Designing a nanobody against a DUF985 domain-containing protein

Target sequence: MGERPELAAVLDMQPHPEGGWYRETWRSPVEFTPSGYGDTRAAATSIHFLLLPGERSAPHTVRSDELWFWHRGGPLLLNIDGEEIVLGPDVEHGQLLQAVVPGGVSQAARPAGDEYVLVSCIVSPGFDFADFRLD

Starting nanobody (VHH), 120 residues: QVQLQESGGGLVQAGGSLRLSCAASGSISSFALIGWYRQAPGKQRELVAAITSSGKTEYANSVKGRFTISRDNAANTVYLQMNSLKPEDTAVYYCNVVTYDRETGFDFYWGQGTQVTVSS

Predicted starting complex, target first:
Amino acid sequence: MGERPELAAVLDMQPHPEGGWYRETWRSPVEFTPSGYGDTRAAATSIHFLLLPGERSAPHTVRSDELWFWHRGGPLLLNIDGEEIVLGPDVEHGQLLQAVVPGGVSQAARPAGDEYVLVSCIVSPGFDFADFRLD
Amino acid sequence: QVQLQESGGGLVQAGGSLRLSCAASGSISSFALIGWYRQAPGKQRELVAAITSSGKTEYANSVKGRFTISRDNAANTVYLQMNSLKPEDTAVYYCNVVTYDRETGFDFYWGQGTQVTVSS
């Protein structure tokens, strides 16, 4: 492996199984057993997620709903089951500040241009690796 | 490029143990992340455990306390020690490697899989 990029190191992030760099920022202390999950989950979890120019979040699926919240950098292309939307700051020209990926739906993402993109992702019911797969 | 070979699967009684191995071509100390996935009949493939180049580990809640991922950099091998096995652990287990290069980004590699069958 090459060295961790400086921005990921400054933000204390590590590689995600889907690609990109992440750090869990919160995990709800409230737990329950959602219908159909077979065991407990936190009510919700959140991460910061970073994509540098030329990186991507590979196609993947999470059982739970996942919300993406744009924070800074350039615009992000988010593919939801073949439909592409743009997250970013230019709300006057159709960019969105957030979006929902329904549970079970394939998703992928990449920076639209030459800038990094920093987002938060919230998963509810909370993230568990048993709910995650690369497509 | 990277080639992965799983071994160590088999048939085992509930409550038993197995140790899976994933041998890699190339140094595993240079990989960004190594993971074990499993796919049960009729189900989607899911992540079970992962280990970073720095040794940080993550586990699915369903296997915490029962499974341990580890690596031996000298042998270029990653292990999944599976204890207290349950019939629900029956699946094909796959090794996955995520590599990172500053210029080309992330790449993903899979093994062929090894069958684990836990009888009740």

The starting design covered a broad site. Its CDR1 and CDR3 loops lay against the target's N-terminal region, notably P15 to W21, where a loop containing P17 and E18 joins two short strands. CDR3 also reached target E55 and A58. The framework and CDR2 met the C-terminal region, including F129 in a helix and F132 to L134 in a strand. Residues are numbered sequentially along each chain, not by an antibody convention.

All structures and binding outcomes here were computed, and none was measured. Each variant was made from, and compared with, the best design up to that point, called the incumbent.

1. L33F, in CDR1, improved the modelled interface and became the incumbent. Leucine had rested against target P17, and phenylalanine kept that partner. Aromatic faces sit well against proline rings, which may explain the gain. The surroundings shifted too: binder F31 reached target G2 and R4, and binder V98 joined in at P17, while binder A32, L47 and K56 lost touch with target P15, P17 and Q14, respectively.

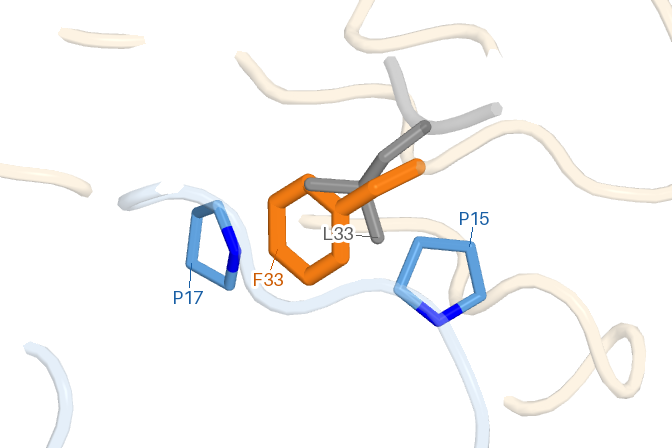
L33F near target P15 and P17, with the old side chain in gray, the new one in orange and target residues in blue. Each close-up shows one of several predicted models, with close polar atoms joined by dashes; only those that persist from model to model count as bonds in the text.

2. Y100F and D101P, both in CDR3, made predicted binding much weaker. Binder Y100 had lain against target P5 and W21, while D101 had no lasting contact. The variant could not be placed reliably on the target. Phenylalanine lacks tyrosine's hydroxyl, and proline restricts the backbone and removes its amide hydrogen, so either substitution could have been responsible.

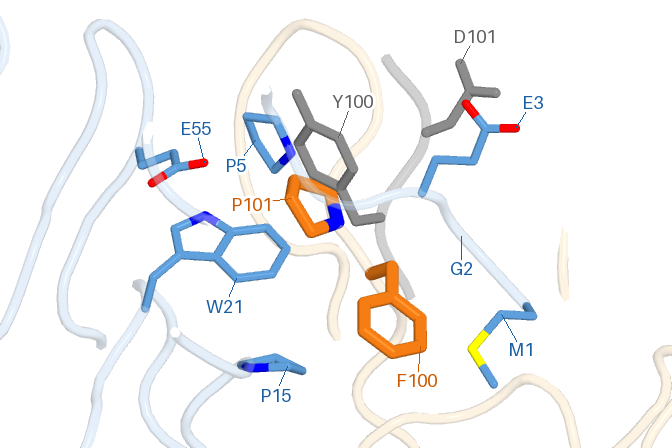
Y100F and D101P, shown with target residues including P5, W21 and E55.

3. With V98G in CDR3, the modelled interface deteriorated sharply. The valine had shared target P17 with binder F33, and without it no dependable binding arrangement emerged. Glycine probably left a gap beside the proline, and may also have loosened the base of the loop.

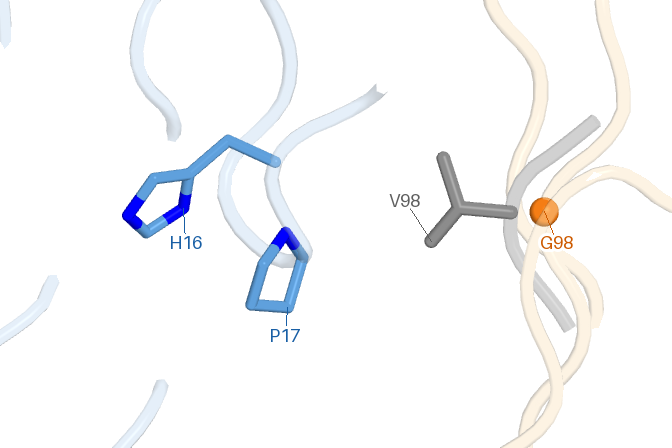
V98G near target H16 and P17, with the variant laid onto the earlier design's pose.

4. Y100G was far inferior by the score. It removed the CDR3 ring that had covered target P5 and W21, and the model no longer settled on a convincing complex. Since this substitution came alone, it showed that the design depended on the tyrosine, plausibly for both its contact surface and its support of the loop's shape.

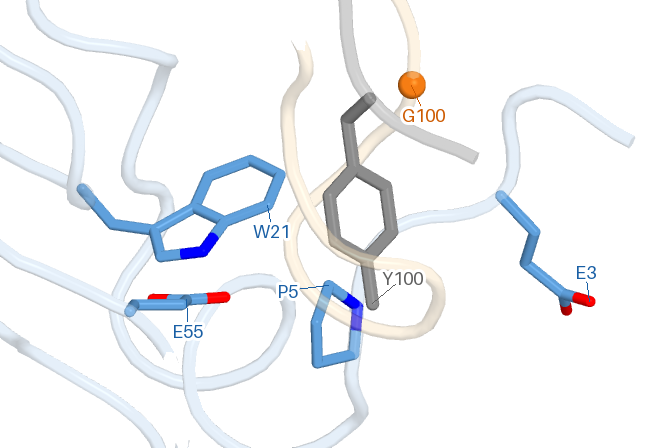
Y100G near target P5, W21 and E55, with the variant laid onto the earlier design's pose.

5. Y59N in CDR2, together with F106Y in CDR3, was expected to reduce affinity greatly. Binder Y59 had only grazed target D128 and F129, whereas F106 had nestled against P15, G20, W21 and E55. The variant's position on the target was uncertain. An added hydroxyl might have crowded that niche, or losing Y59 might have disturbed the nanobody itself, and the two effects could not be separated.

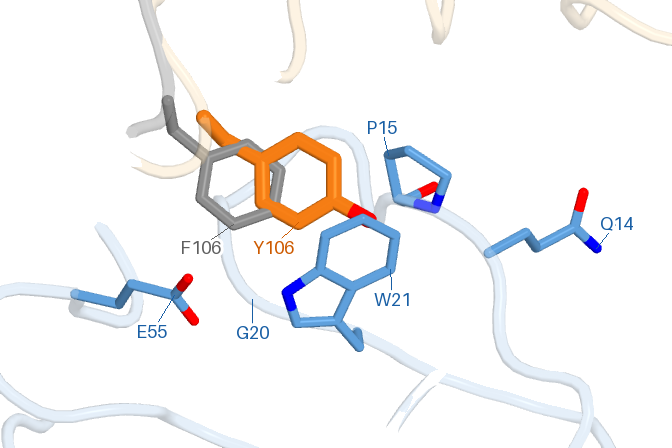
F106Y near target P15, G20, W21 and E55, with the variant laid onto the earlier design's pose.

6. The modelled interaction got much weaker with F31M in CDR1 and Y100L in CDR3. Binder F31 had touched target G2, E3 and R4, and Y100 had covered P5 and W21. With both rings replaced by aliphatic side chains, no trustworthy pose was found. This fitted a need for tyrosine at position 100, though F31M may have contributed.

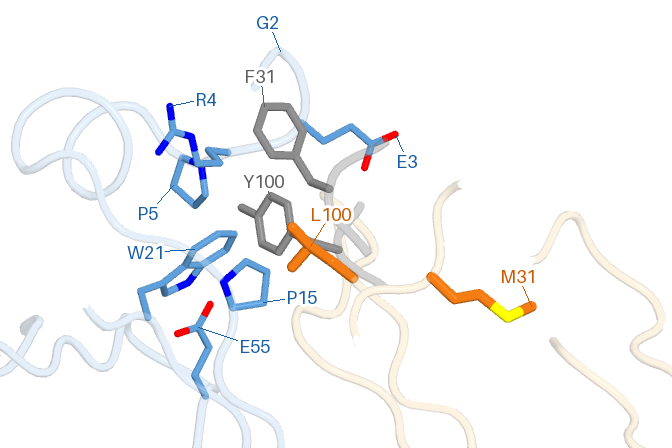
Y100L and F31M, shown with target G2, E3, R4, P5 and W21 among others.

7. S54R, in CDR2, left predicted binding essentially unchanged, and the incumbent stayed. Serine had brushed target Q14, and arginine merely brushed D12 and Q14, without forming a salt bridge. Elsewhere, binder S29 and R45 gained hydrogen bonds to the backbone of target M1 and L134, and binder A32 returned to P15, but F31 lost G2 and R4. Position 54 seemed too peripheral for the new charge to matter.

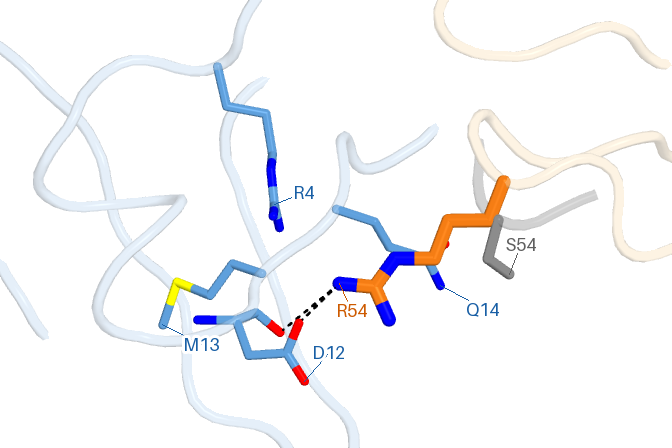
S54R beside target D12, M13 and Q14.

8. F33I caused a large deterioration in the modelled interface. The CDR1 ring against target P17 was gone, and the complex could not be predicted with confidence. Leucine had been tolerated here, so losing aromaticity was unlikely to be the whole explanation. Isoleucine branches close to the backbone, which may have given it the wrong shape for the site.

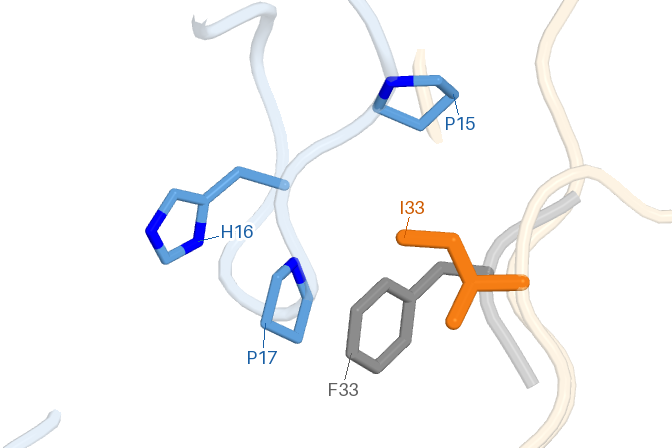
F33I near target P15, H16 and P17, with the variant laid onto the earlier design's pose.

9. Predicted binding was weaker with F108V in CDR3. Phenylalanine had reached target E18 and G19, but valine made no persistent contact, apparently being too short to span the gap. Binder V98 also lost target P17, and binder F31 lost G2, suggesting that the effect spread beyond the substituted position.

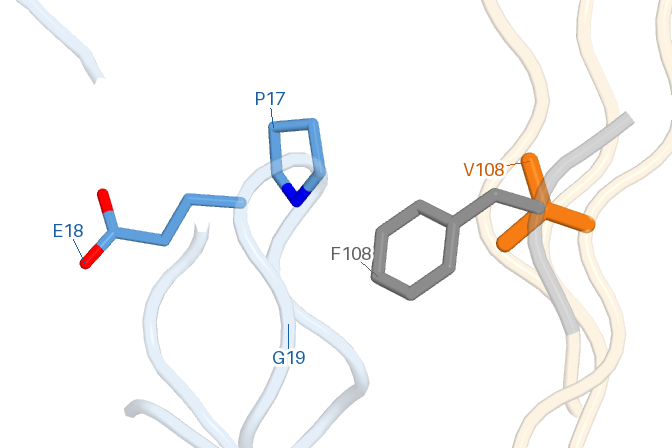
F108V near target P17, E18 and G19.

10. S30M, in CDR1, was superior by the score and was carried forward alongside L33F. In the incumbent, serine had no stable partner, whereas methionine reached target M1 and G2. A longer, flexible, nonpolar side chain plausibly suited this end of the target chain. Binder A32 also regained target P15, and binder Q44 formed a hydrogen bond to R133, while F31 gave up G2 and R4.

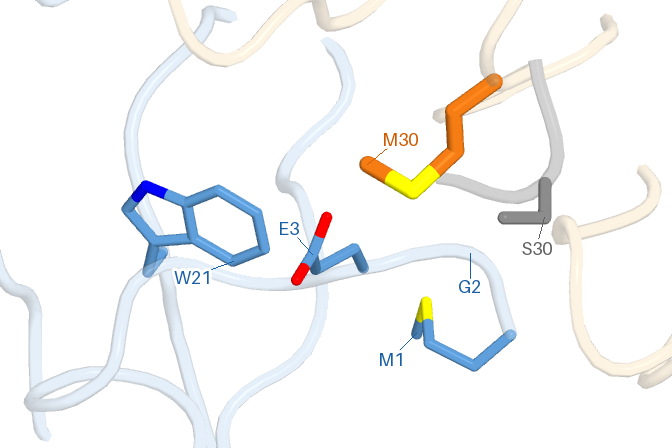
S30M near target M1, G2, E3 and W21, with the old binder laid onto the new pose.

11. F108I made no appreciable difference to the modelled interaction and was not kept. In this incumbent, the CDR3 phenylalanine touched target E18 and A58, and isoleucine exchanged those for L134. That new hydrophobic contact may have offset the loss. Valine had found no such partner, although it was tested before S30M was in place.

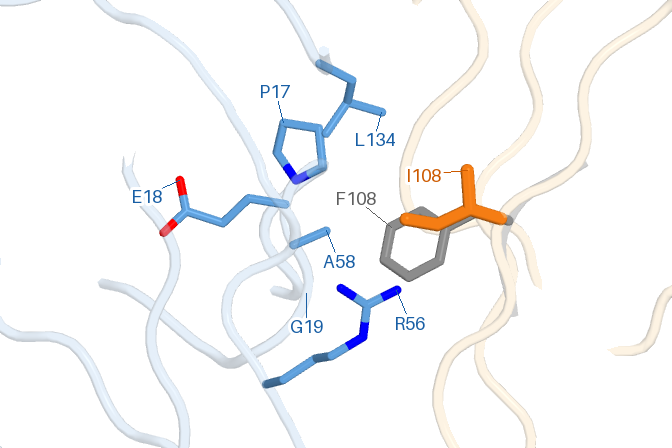
F108I among target residues including E18, A58 and L134.

12. Y100M was expected to reduce affinity by a wide margin. Methionine kept the CDR3 contact with target W21 but traded P5 for P15. Binder Y37 and F108 gained target L134 and R56, while binder M30 lost G2, and both F33 and L47 lost F129. Hydrophobicity alone thus seemed insufficient at position 100, where a flexible chain may have been a poor stand-in for tyrosine's flat ring.

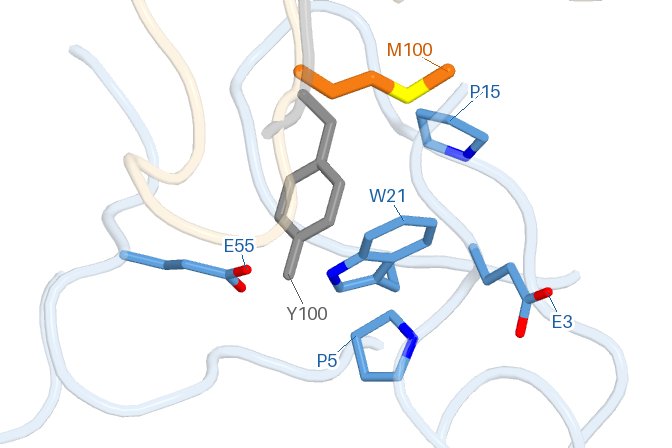
Y100M, shown with target P5, P15, W21 and their neighbours.

13. E103D and F108W, both in CDR3, strengthened the modelled interaction, and the pair entered the incumbent. Neither acid at position 103 engaged the target consistently. Tryptophan retained phenylalanine's contacts with target E18 and A58, added G19, R56 and L134, and made a hydrogen bond to the backbone of P17. Binder R45 also gained a hydrogen bond to the backbone of target D135. The indole's broad surface and NH donor offered a likely explanation, but F108W was never tested alone.

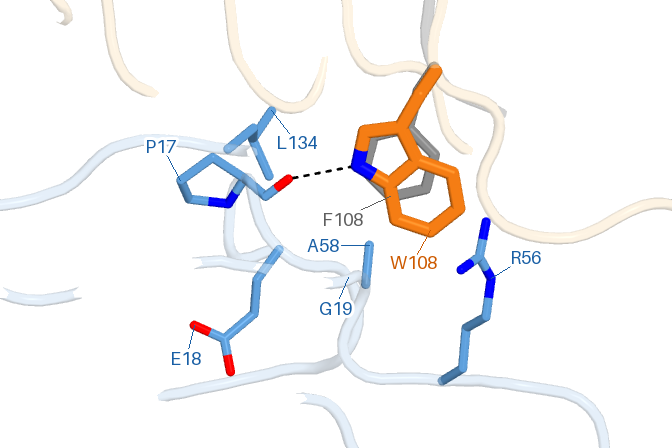
F108W among target P17, E18, G19, R56, A58 and L134.

14. V98W made the modelled interface much worse. Valine had fitted against target P17 from the base of CDR3, and the tryptophan variant had no reliable placement. With binder F33 and W108 already gathered around that proline, there was probably no room for another large ring. Taken with V98G, this suggested a space suited to a compact side chain.

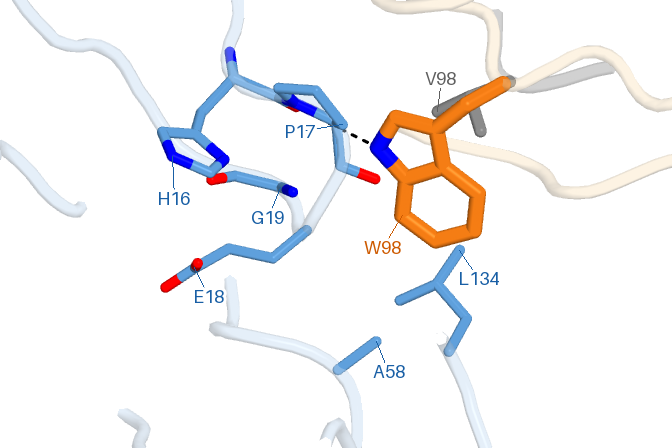
V98W, shown with target H16 to G19, A58 and L134.

15. T52I in CDR2 and T99S in CDR3 were expected to enhance affinity, and both were carried forward. Threonine 52 had only skimmed target F129, whereas isoleucine settled against it, a sensible nonpolar pairing. Position 99 lacked a regular partner before and after. Binder M30 gained target E3 and R4, and binder A32 gained H16, while F33 lost F129. The direct contact pointed to I52, but S99 could have helped by adjusting the loop.

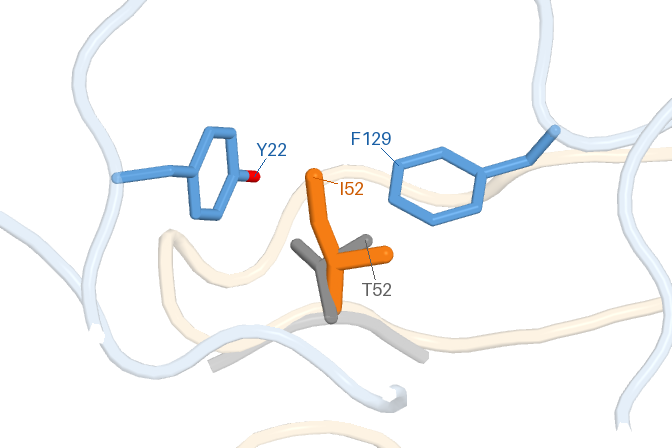
T52I beside target Y22 and F129.

16. Predicted binding became far weaker with F33D. The CDR1 phenylalanine had rested on target P17, and with aspartate the model found no credible pose. A short, charged side chain would cover little of the proline and be costly to shield from water. Its charge may also have been unwelcome on this acidic target.

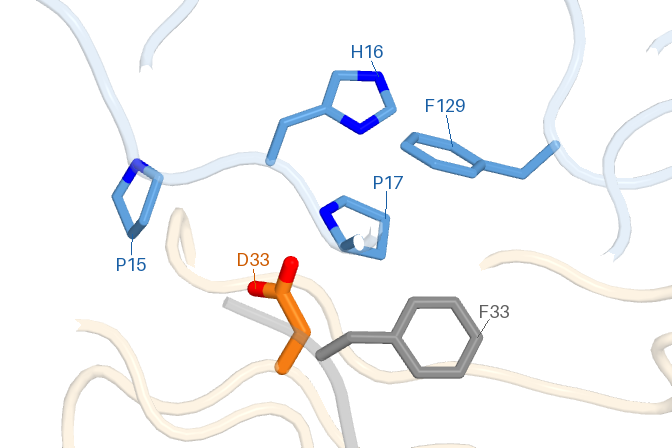
F33D near target P15, H16, P17 and F129, with the variant laid onto the earlier design's pose.

17. F31Y, in CDR1, was greatly inferior by the score. Phenylalanine had made only glancing contact with target P15, while tyrosine spread across G2, E3, R4, P15 and W21, and binder F33 regained F129. However, binder M30 lost target R4, P15 and W21. Tyrosine may have displaced a neighbour that fitted better, though the contacts did not explain the size of the drop.

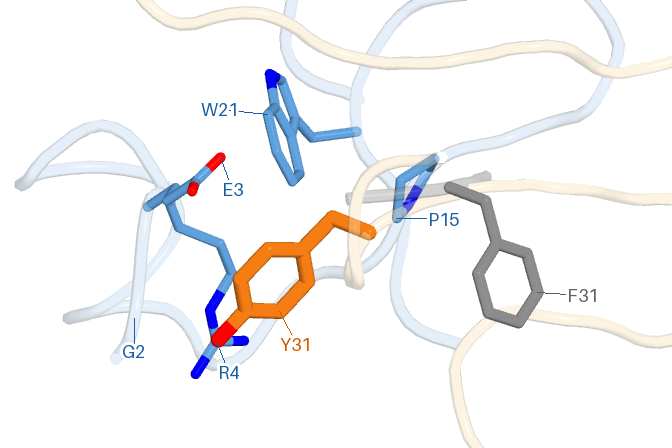
F31Y near target G2, E3, R4, P15 and W21, with the old binder laid onto the new pose.

The best design overall was variant 15, carrying S30M, L33F, T52I, T99S, E103D and F108W. Its predicted binding was much stronger than that of the starting nanobody, and its interface was modelled with confidence.

Final sequence: QVQLQESGGGLVQAGGSLRLSCAASGSISMFAFIGWYRQAPGKQRELVAAIISSGKTEYANSVKGRFTISRDNAANTVYLQMNSLKPEDTAVYYCNVVSYDRDTGFDWYWGQGTQVTVSS

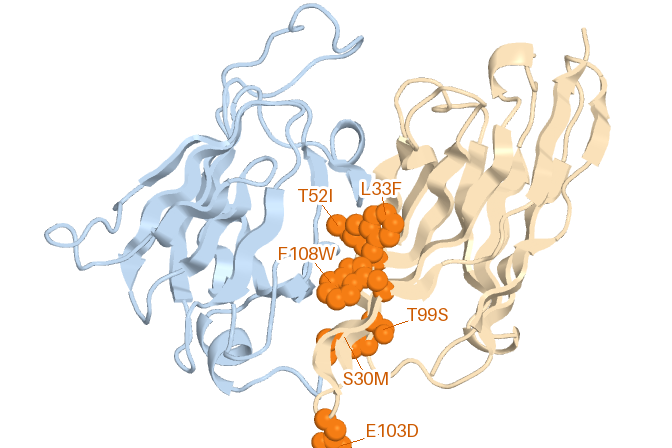
The final complex, with the target in pale blue, the binder in pale orange and side chains that differ from the start as orange spheres.

For this target, the predictions favor close, mostly nonpolar coverage of the P15 to W21 segment. Target P17 is best met by phenylalanine at binder position 33 and a compact valine at 98. Target P5 and W21 call for tyrosine at 100, with F106 lying over G19 to W21 and M30 spanning E3, R4, P15 and W21. Position 108 needs reach, and the best design uses tryptophan to link the P17 loop with target R56, A58 and L134.

At the other end of the site, the favored design places binder L47 and I52 against target F129, and W110 against L134. Polar framework residues complete the modelled interface: binder Q44 hydrogen-bonds to target R133, R45 bonds to the backbone of L134 and D135, and K64 forms a salt bridge with D39. The support for I52 and W108 comes from paired substitutions, and the framework contacts were not tested directly.

The predictions argue against replacing binder Y100, and against glycine or tryptophan at 98, isoleucine or aspartate at 33, valine at 108 and tyrosine at 31. They also suggest that a side chain touching more of the target is no advantage if it displaces a well-placed neighbour.